Our target is an FCD domain-containing protein from Microbacteriaceae. The site is a mostly helical surface where hydrophobic side chains lie among charged ones.

Here is the target sequence: MADSADPMAFTTEALLATTRVSLRDAATHYLAITRACVELAARRADPSEVELIRARVHRAHGGDLRMWRRIVDDAVIELAALSQSARLTREQMRLQAELSPFFALIDQDEAEQRRRLEAMDSILNAVAEADASRAGNLVADAVAHDVTWLIDHRAELEAQ

We start from this 63-residue minibinder: MDPEELEDNMSRAVEILKRYRSKGNAKSVLPTMKDLVREFIEDYPEYFEENPDLREYFMRFIR

The predicted pose of the binder on its target:
């Protein structure tokens, strides 16, 4: 009962229950949708609207982890909404929810949390500068890093 | 989509809408999130017929 309510136990169980193939497939789907969102956002967004997202994410950094995670997750949905596609944004929300336990696990590591914030800033900069190709490439780099970290962390847990 | 997942998605969207409601420069986020909520309501008519208080609650944010 207590172990099933522990957020760390839940995210660890989720990681151990998934295969490398399943994890890579889910990440591929997430990347395809999120990349499309940020590339369209770069073509359509007003830089001042991008700055609203940046300001809120930065204000939350260094505070409570649960609040920070919620704000960052919302920020990705808002970034997707800059694409002006309700269909893409809806799918991004679903895929984010599917990967949420894995993101929560990564965010327990302070260095990874900082790296994810820096990646978010770089993507927001590319979108504000209307650089669709760079925004898409930065999303791909961030997802690839997260997948690699999860696979390595899973291997470490199994070696224990 | 199951009812718990639908309600979670709708609640997330409404939280974003609440933050952008008074912002004058939300020309992409606000209308896109409104369209998203509207599409959820239209796509799950039986659920919202069975839950009219929830339907009315969500409708307030997209008018």
């Amino acid at each position: 009962m207590a172990d099933s309510a522990d957020p760390m136990a839940f995210t660890t169980e989720a990681l151990l229950a998934t295969t490398r193939v399943s994890l890579r497939d889910a990440a591929t789907h997430y990347l395809a949708i999120t990349r499309a969102c940020v590339e369209l956002a770069a073509r359509r967004a007003d830089p001042s609207e991008v700055e609203l997202i940046r300001a809120r994410v930065h204000r939350a950094h260094g505070g409570d982890l649960r609040m920070w995670r919620r704000i960052v997750d919302d920020a990705v949905i808002e970034l997707a909404a800059l694409s002006q596609s309700a269909r893409l944004t809806r799918e991004q929300m679903r895929l984010q929810a599917e990967l949420s336990p894995f993101f929560a696990l990564i965010d327990q590591d302070e260095a990874e949390q900082r790296r994810r914030l820096e990646a978010m800033d770089s993507i927001l900069n590319a979108v504000a500068e209307a650089d669709a190709s760079r925004a898409g490439n930065l999303v791909a780099d961030a997802v690839a890093h997260d997948v690699t970290w999860l696979i390595d962390h899973r291997a470490e847990l199994e070696a224990q | 989509m199951d009812p718990e997942e639908l309600e979670d998605n709708m609640s997330r969207a409404v939280e974003i809408l609440k933050r952008y409601r008074s912002k004058g420069n939300a020309k992409s986020v606000l209308p896109t999130m409104k369209d998203l909520v509207r599409e959820f309501i239209e796509d799950y008519p039986e659920y919202f017929e069975e839950n009219p208080d929830l339907r009315e609650y969500f409708m307030r944010f997209i008018r």

Every structure and binding outcome here is computed; none has been measured.

The binder's first helix lies along target I77 and M93, with its arginines reaching target D74 and E78. Its second helix runs from target E49, past A81 and L82, to R90. We make each mutant from the best binder so far, the working design, and compare the two.

When V29→R is introduced, the predicted complex is far weaker. At the start of the second helix, the valine nestles against target A81 and L82 while its backbone hydrogen-bonds to E49. With arginine, no reliable binding pose emerges, probably because a long, charged side chain does not fit this snug spot.

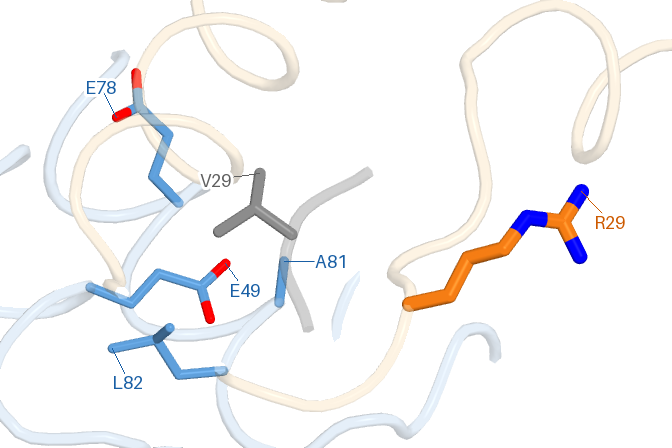
V29→R is overlaid on the earlier design's pose near target E49, E78, A81 and L82, with the old side chain gray, the new one orange and target residues blue. Here and below, any dashes link polar atoms that lie close in one sampled model; a bond that most other predictions lack is treated as absent in the text.

If we introduce K23→N, late in the first helix, predicted binding stays about the same. The lysine rests on target L52, which asparagine only grazes, while binder E15 gains a salt bridge to target R70. The L52 contact looks dispensable, and we keep the working design.

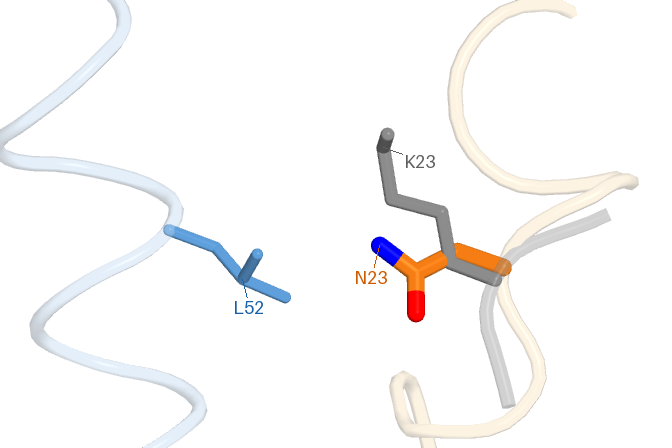
K23→N is shown beside target L52.

Once I16→L is introduced, the binder is predicted to bind far more weakly. Both isomers sit in the middle of the first helix against target I77 and E78, so the contacts don't explain the loss. Isoleucine's branching close to the backbone may matter for the fit.

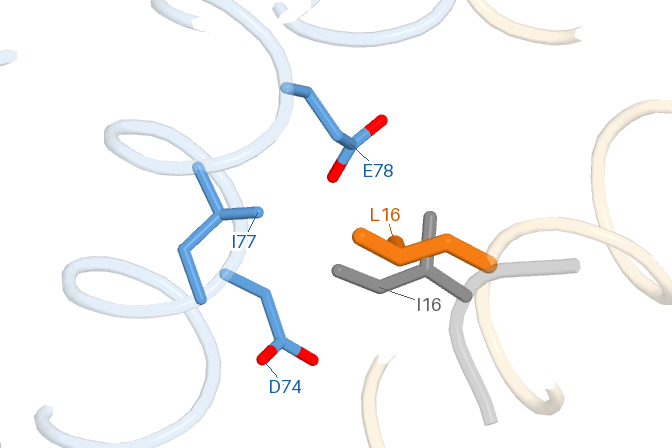
I16→L is shown with target D74, I77 and E78.

With R19→K, the modelled complex is about as tight as before. Lysine preserves the salt bridges to target D74 and E78, and still lies against the like-charged R56. Either positive side chain seems to serve, and arginine stays.

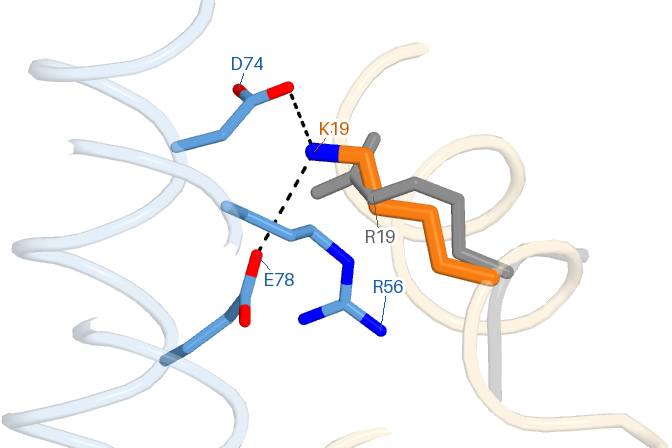
R19→K is shown with target R56, D74 and E78.

If A13→K goes into the first helix, we expect binding to weaken sharply. Alanine just brushes target M93. Lysine presses against it, but binder N9 loses M93 and binder M33 loses target I77. The longer side chain may be crowding out its neighbours.

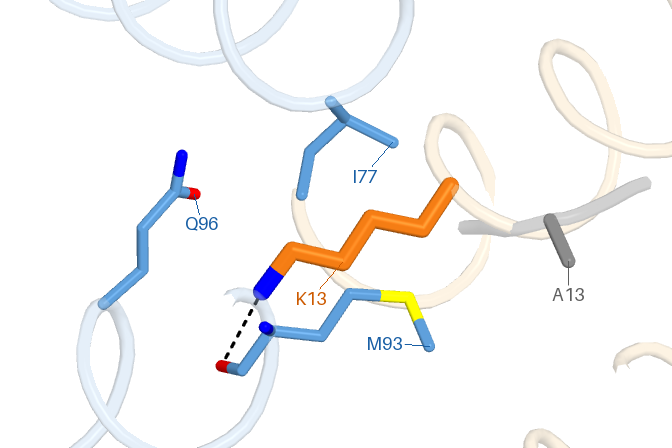
A13→K is shown with target I77, M93 and Q96.

Y20→L makes a weaker binder in the prediction. The first-helix tyrosine both leans on target E78 and hydrogen-bonds to it. Leucine has no hydroxyl to offer and makes no lasting contact, which plausibly accounts for the loss.

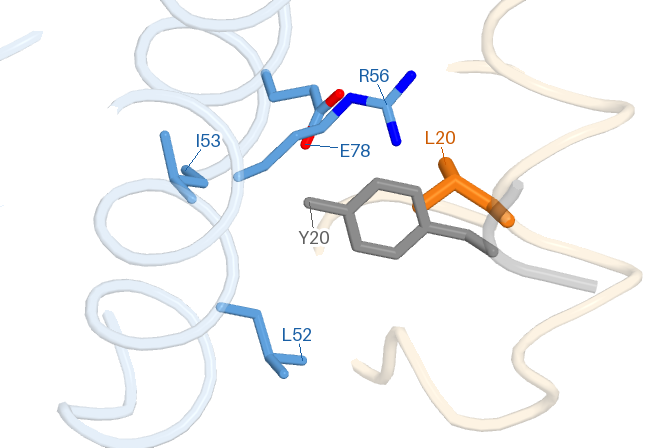
Y20→L is shown with target L52, I53, R56 and E78.

When L36→Q is introduced, the computed complex is much weaker. From the second helix, leucine covers target T89, R90 and M93, while glutamine holds only R90. A polar amide seems a poor match for this largely nonpolar patch.

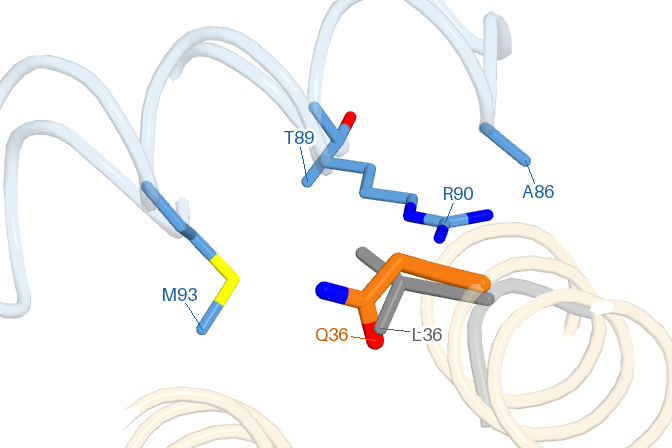
L36→Q is shown with target A86, T89, R90 and M93.

If we make D43→A, predicted binding weakens. Near the end of the second helix, the aspartate forms a salt bridge with target R90. Alanine hardly reaches R90, and binder L36 also slips off target T89 and M93. The charge pair may hold this end of the helix down.

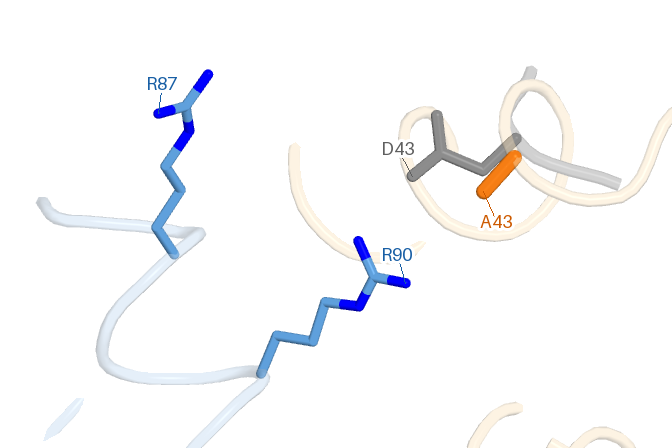
D43→A is shown with target R87 and R90.

Once N9→V/V29→R is introduced, the binder is predicted to be far weaker. The original residues touch target M93 and the A81–L82 patch, respectively, but the mutant has no dependable pose. V29→R did that alone, so we learn little about position 9.

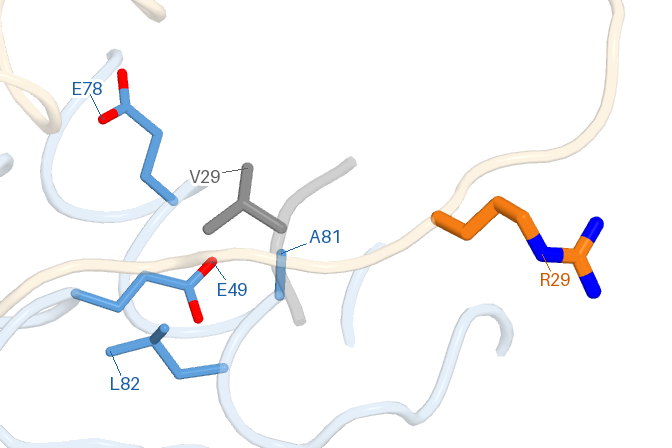
V29→R is overlaid on the earlier design's pose near target E49, E78, A81 and L82.

When E39→I goes into the second helix, the modelled complex is essentially no tighter or weaker. Glutamate skims target A86, R87 and R90, whereas isoleucine settles against A86 and R87. Added contact need not bring a gain, and we are still on the starting design.

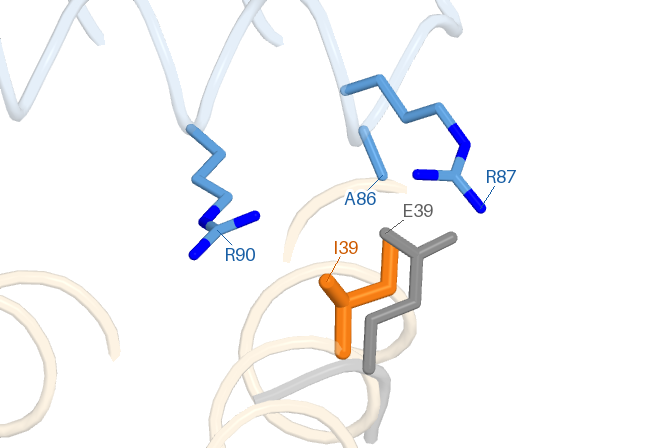
E39→I is shown with target A86, R87 and R90.

If we introduce S28→Q/F40→T, predicted binding improves. At the start of the second helix, serine touches target L82 and hydrogen-bonds to Q84. Glutamine gives up that bond but reaches the backbone of target R44 and D46, and lies against A45, D46, E49 and L82. Farther along, threonine hydrogen-bonds to target R90, where phenylalanine only made packing contact. Either mutation could be responsible, and both enter the working design.

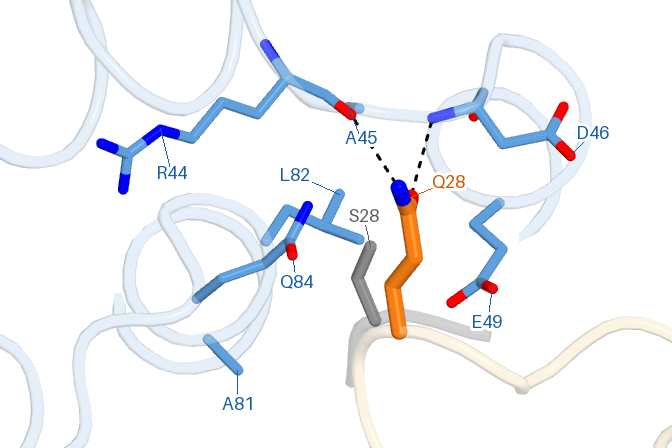
S28→Q is shown with target R44, A45, D46, E49, A81, L82 and Q84.

With I16→V/V29→F, the binder becomes far weaker by prediction. Valine at 16 scarcely reaches target I77 and E78. Phenylalanine at 29 loses A81 and spreads across target E49, L52, I53, E78 and L82. Too little bulk at one position or too much at the other could be responsible.

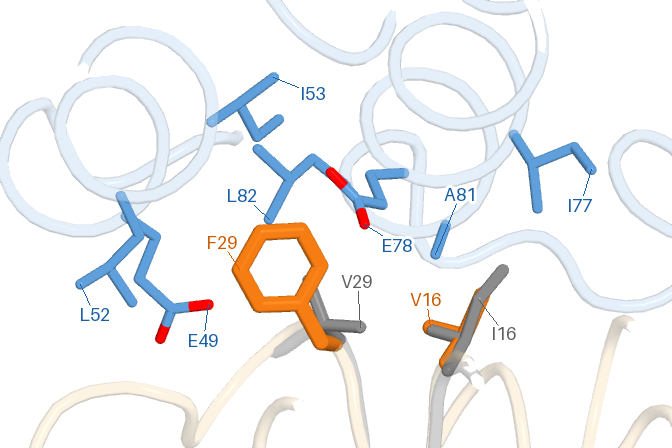
I16→V/V29→F is shown with target E49, L52, I53, I77, E78, A81 and L82.

When N9→Q/K23→A is introduced, the predicted complex is about the same. Glutamine stays on target M93 and adds a hydrogen bond to the backbone of R90, while alanine lets go of target L52. The effects may be small or may cancel, and neither mutation is kept.

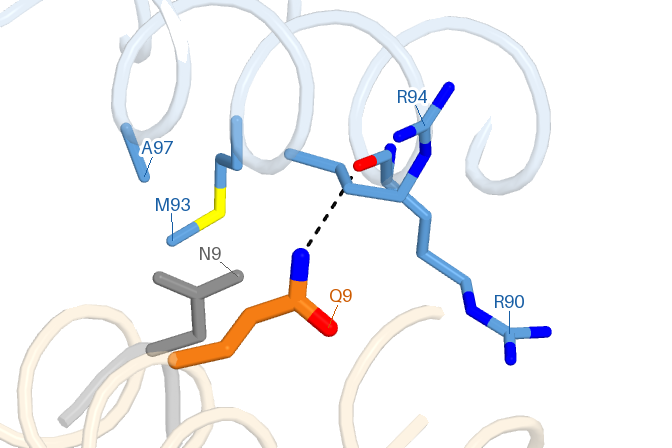
N9→Q is shown with target R90, M93, R94 and A97.

If we make L36→F, binding is expected to weaken. In the working design, leucine touches target T89 and R90. The ring trades T89 for M93, and binder E39 and T40 lose contacts with R90. Given the glutamine result, this position seems to need leucine's shape as well as its hydrophobicity.

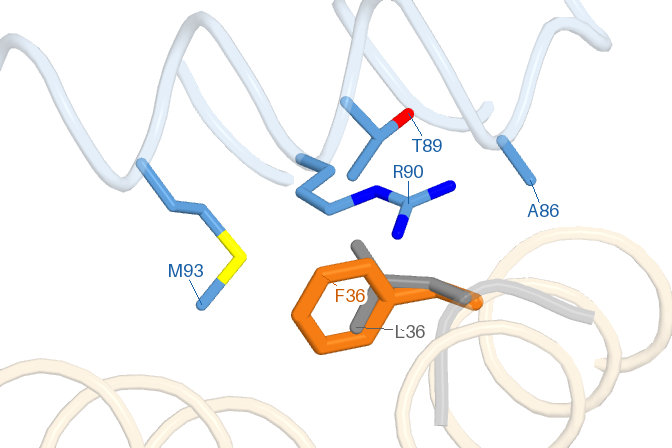
L36→F is shown with target A86, T89, R90 and M93.

Once M33→W/D35→E is introduced into the second helix, we have a far weaker predicted binder. Tryptophan touches target I77 and A81, as methionine does, and glutamate firms up a glancing contact with target A86. Binder Q28, meanwhile, loses target L82. The bulky ring may disturb the fit, but we cannot separate the mutations.

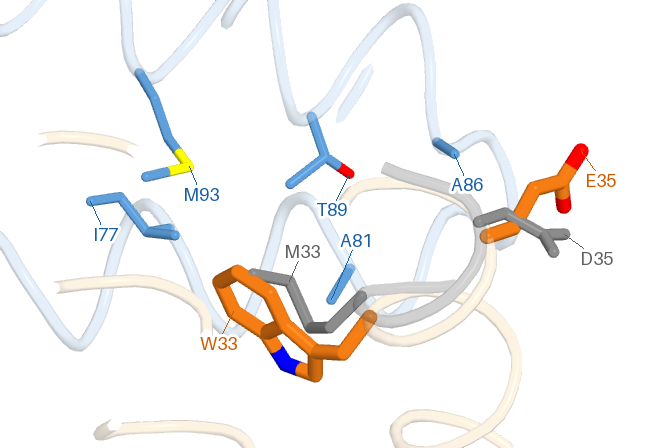
M33→W/D35→E is shown with target I77, A81, A86, T89 and M93.

When N9→V is introduced alone, the computed complex is tighter. Like asparagine, valine sits against target M93, but its nonpolar surface probably suits methionine better. Nearby, binder E5 gains a salt bridge to target R94, and binder M1 and T40 settle against R90, although binder E39 loses R90. We carry V9 forward.

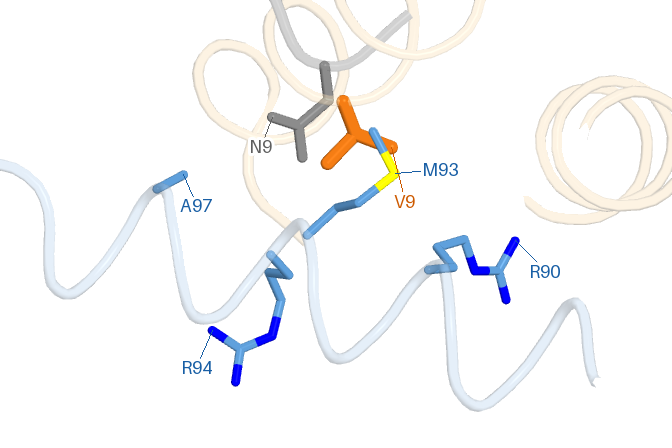
N9→V is shown with target R90, M93, R94 and A97.

If we now introduce V29→R/M33→L, predicted binding falls steeply. The valine and methionine together cover target I77, A81 and L82, and the mutant finds no convincing pose. Arginine at 29 could explain that by itself, leaving leucine's effect unknown.

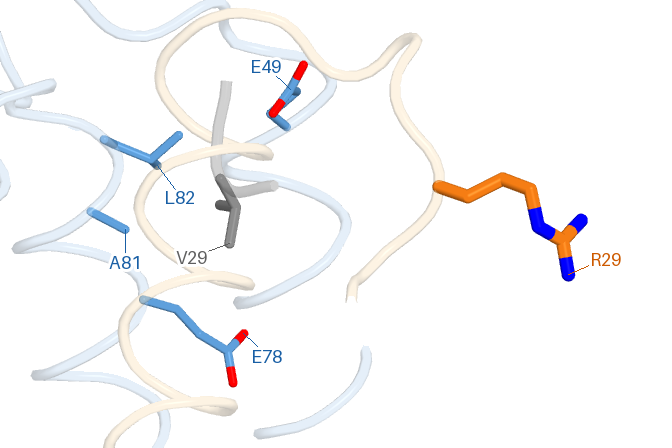
V29→R is overlaid on the earlier design's pose beside target E49, E78, A81 and L82.

D8→Y/V29→R gives a binder that is modelled as far weaker. The first-helix aspartate only grazes target A97, while the valine sits on target A81 and L82. Again no pose can be trusted, as with every mutant carrying R29, so we cannot judge the tyrosine.

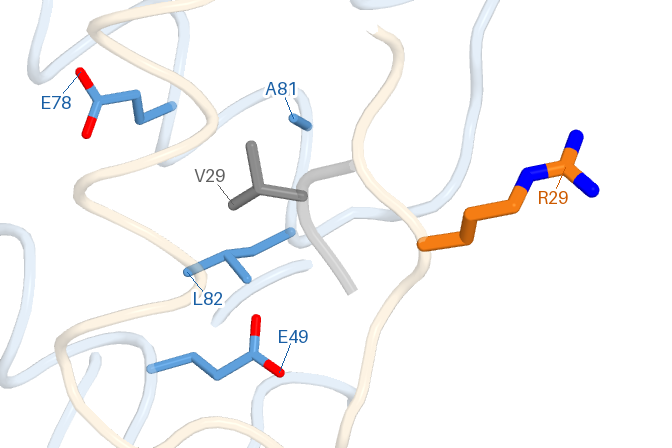
V29→R is placed on the earlier design's pose, with target E49, E78, A81 and L82.

When D2→T is introduced, the predicted complex is much the same. Neither residue makes steady contact with the target from this N-terminal loop, and we keep the aspartate.

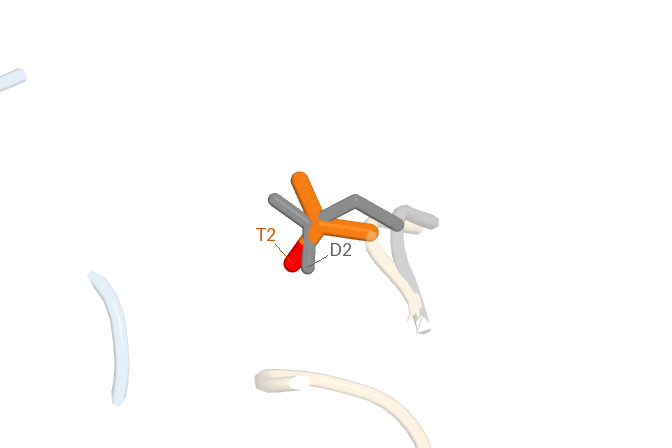
D2→T is shown, with no target residue close enough to draw.

The best design therefore carries N9→V/S28→Q/F40→T. Its interface is confidently modelled, and it is predicted to bind better than the starting design.

Here is its sequence: MDPEELEDVMSRAVEILKRYRSKGNAKQVLPTMKDLVRETIEDYPEYFEENPDLREYFMRFIR

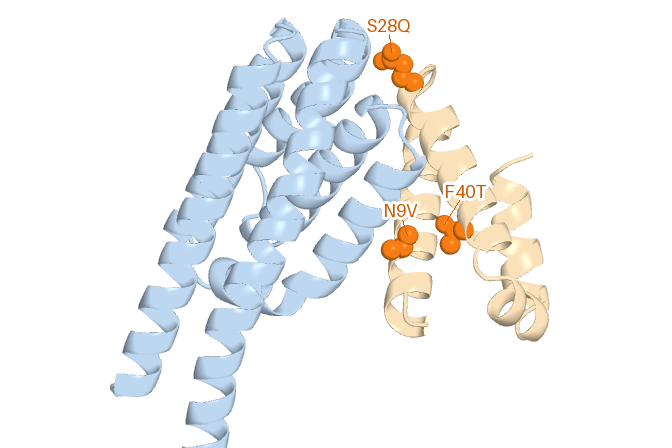
The final complex shows the target in pale blue and the binder in pale orange, with side chains that differ from the start as orange spheres.

So what does this target want? The predictions favor closely fitted hydrophobic side chains on the binder: V9 on target M93, I16 on I77, V29 on A81 and L82, and L36 on T89 and R90. They also favor a small residue at 13 and, less certainly, methionine at 33.

Around that core, they favor polar partners: binder Y20 for target E78, a positive charge at 19 for D74 and E78, and D43 for R90. Binder Q28 and T40 are favored as a pair, hydrogen-bonding to the target backbone at R44 and D46 and to R90, respectively. Binder positions 2, 23 and 39 look tolerant of the changes tried.

The predictions argue against arginine at 29, lysine at 13, glutamine or phenylalanine at 36, and giving up the polar contacts at 20 and 43. Even leucine for isoleucine at 16 is strongly disfavored, so the core appears to need the right shape as much as the right chemistry.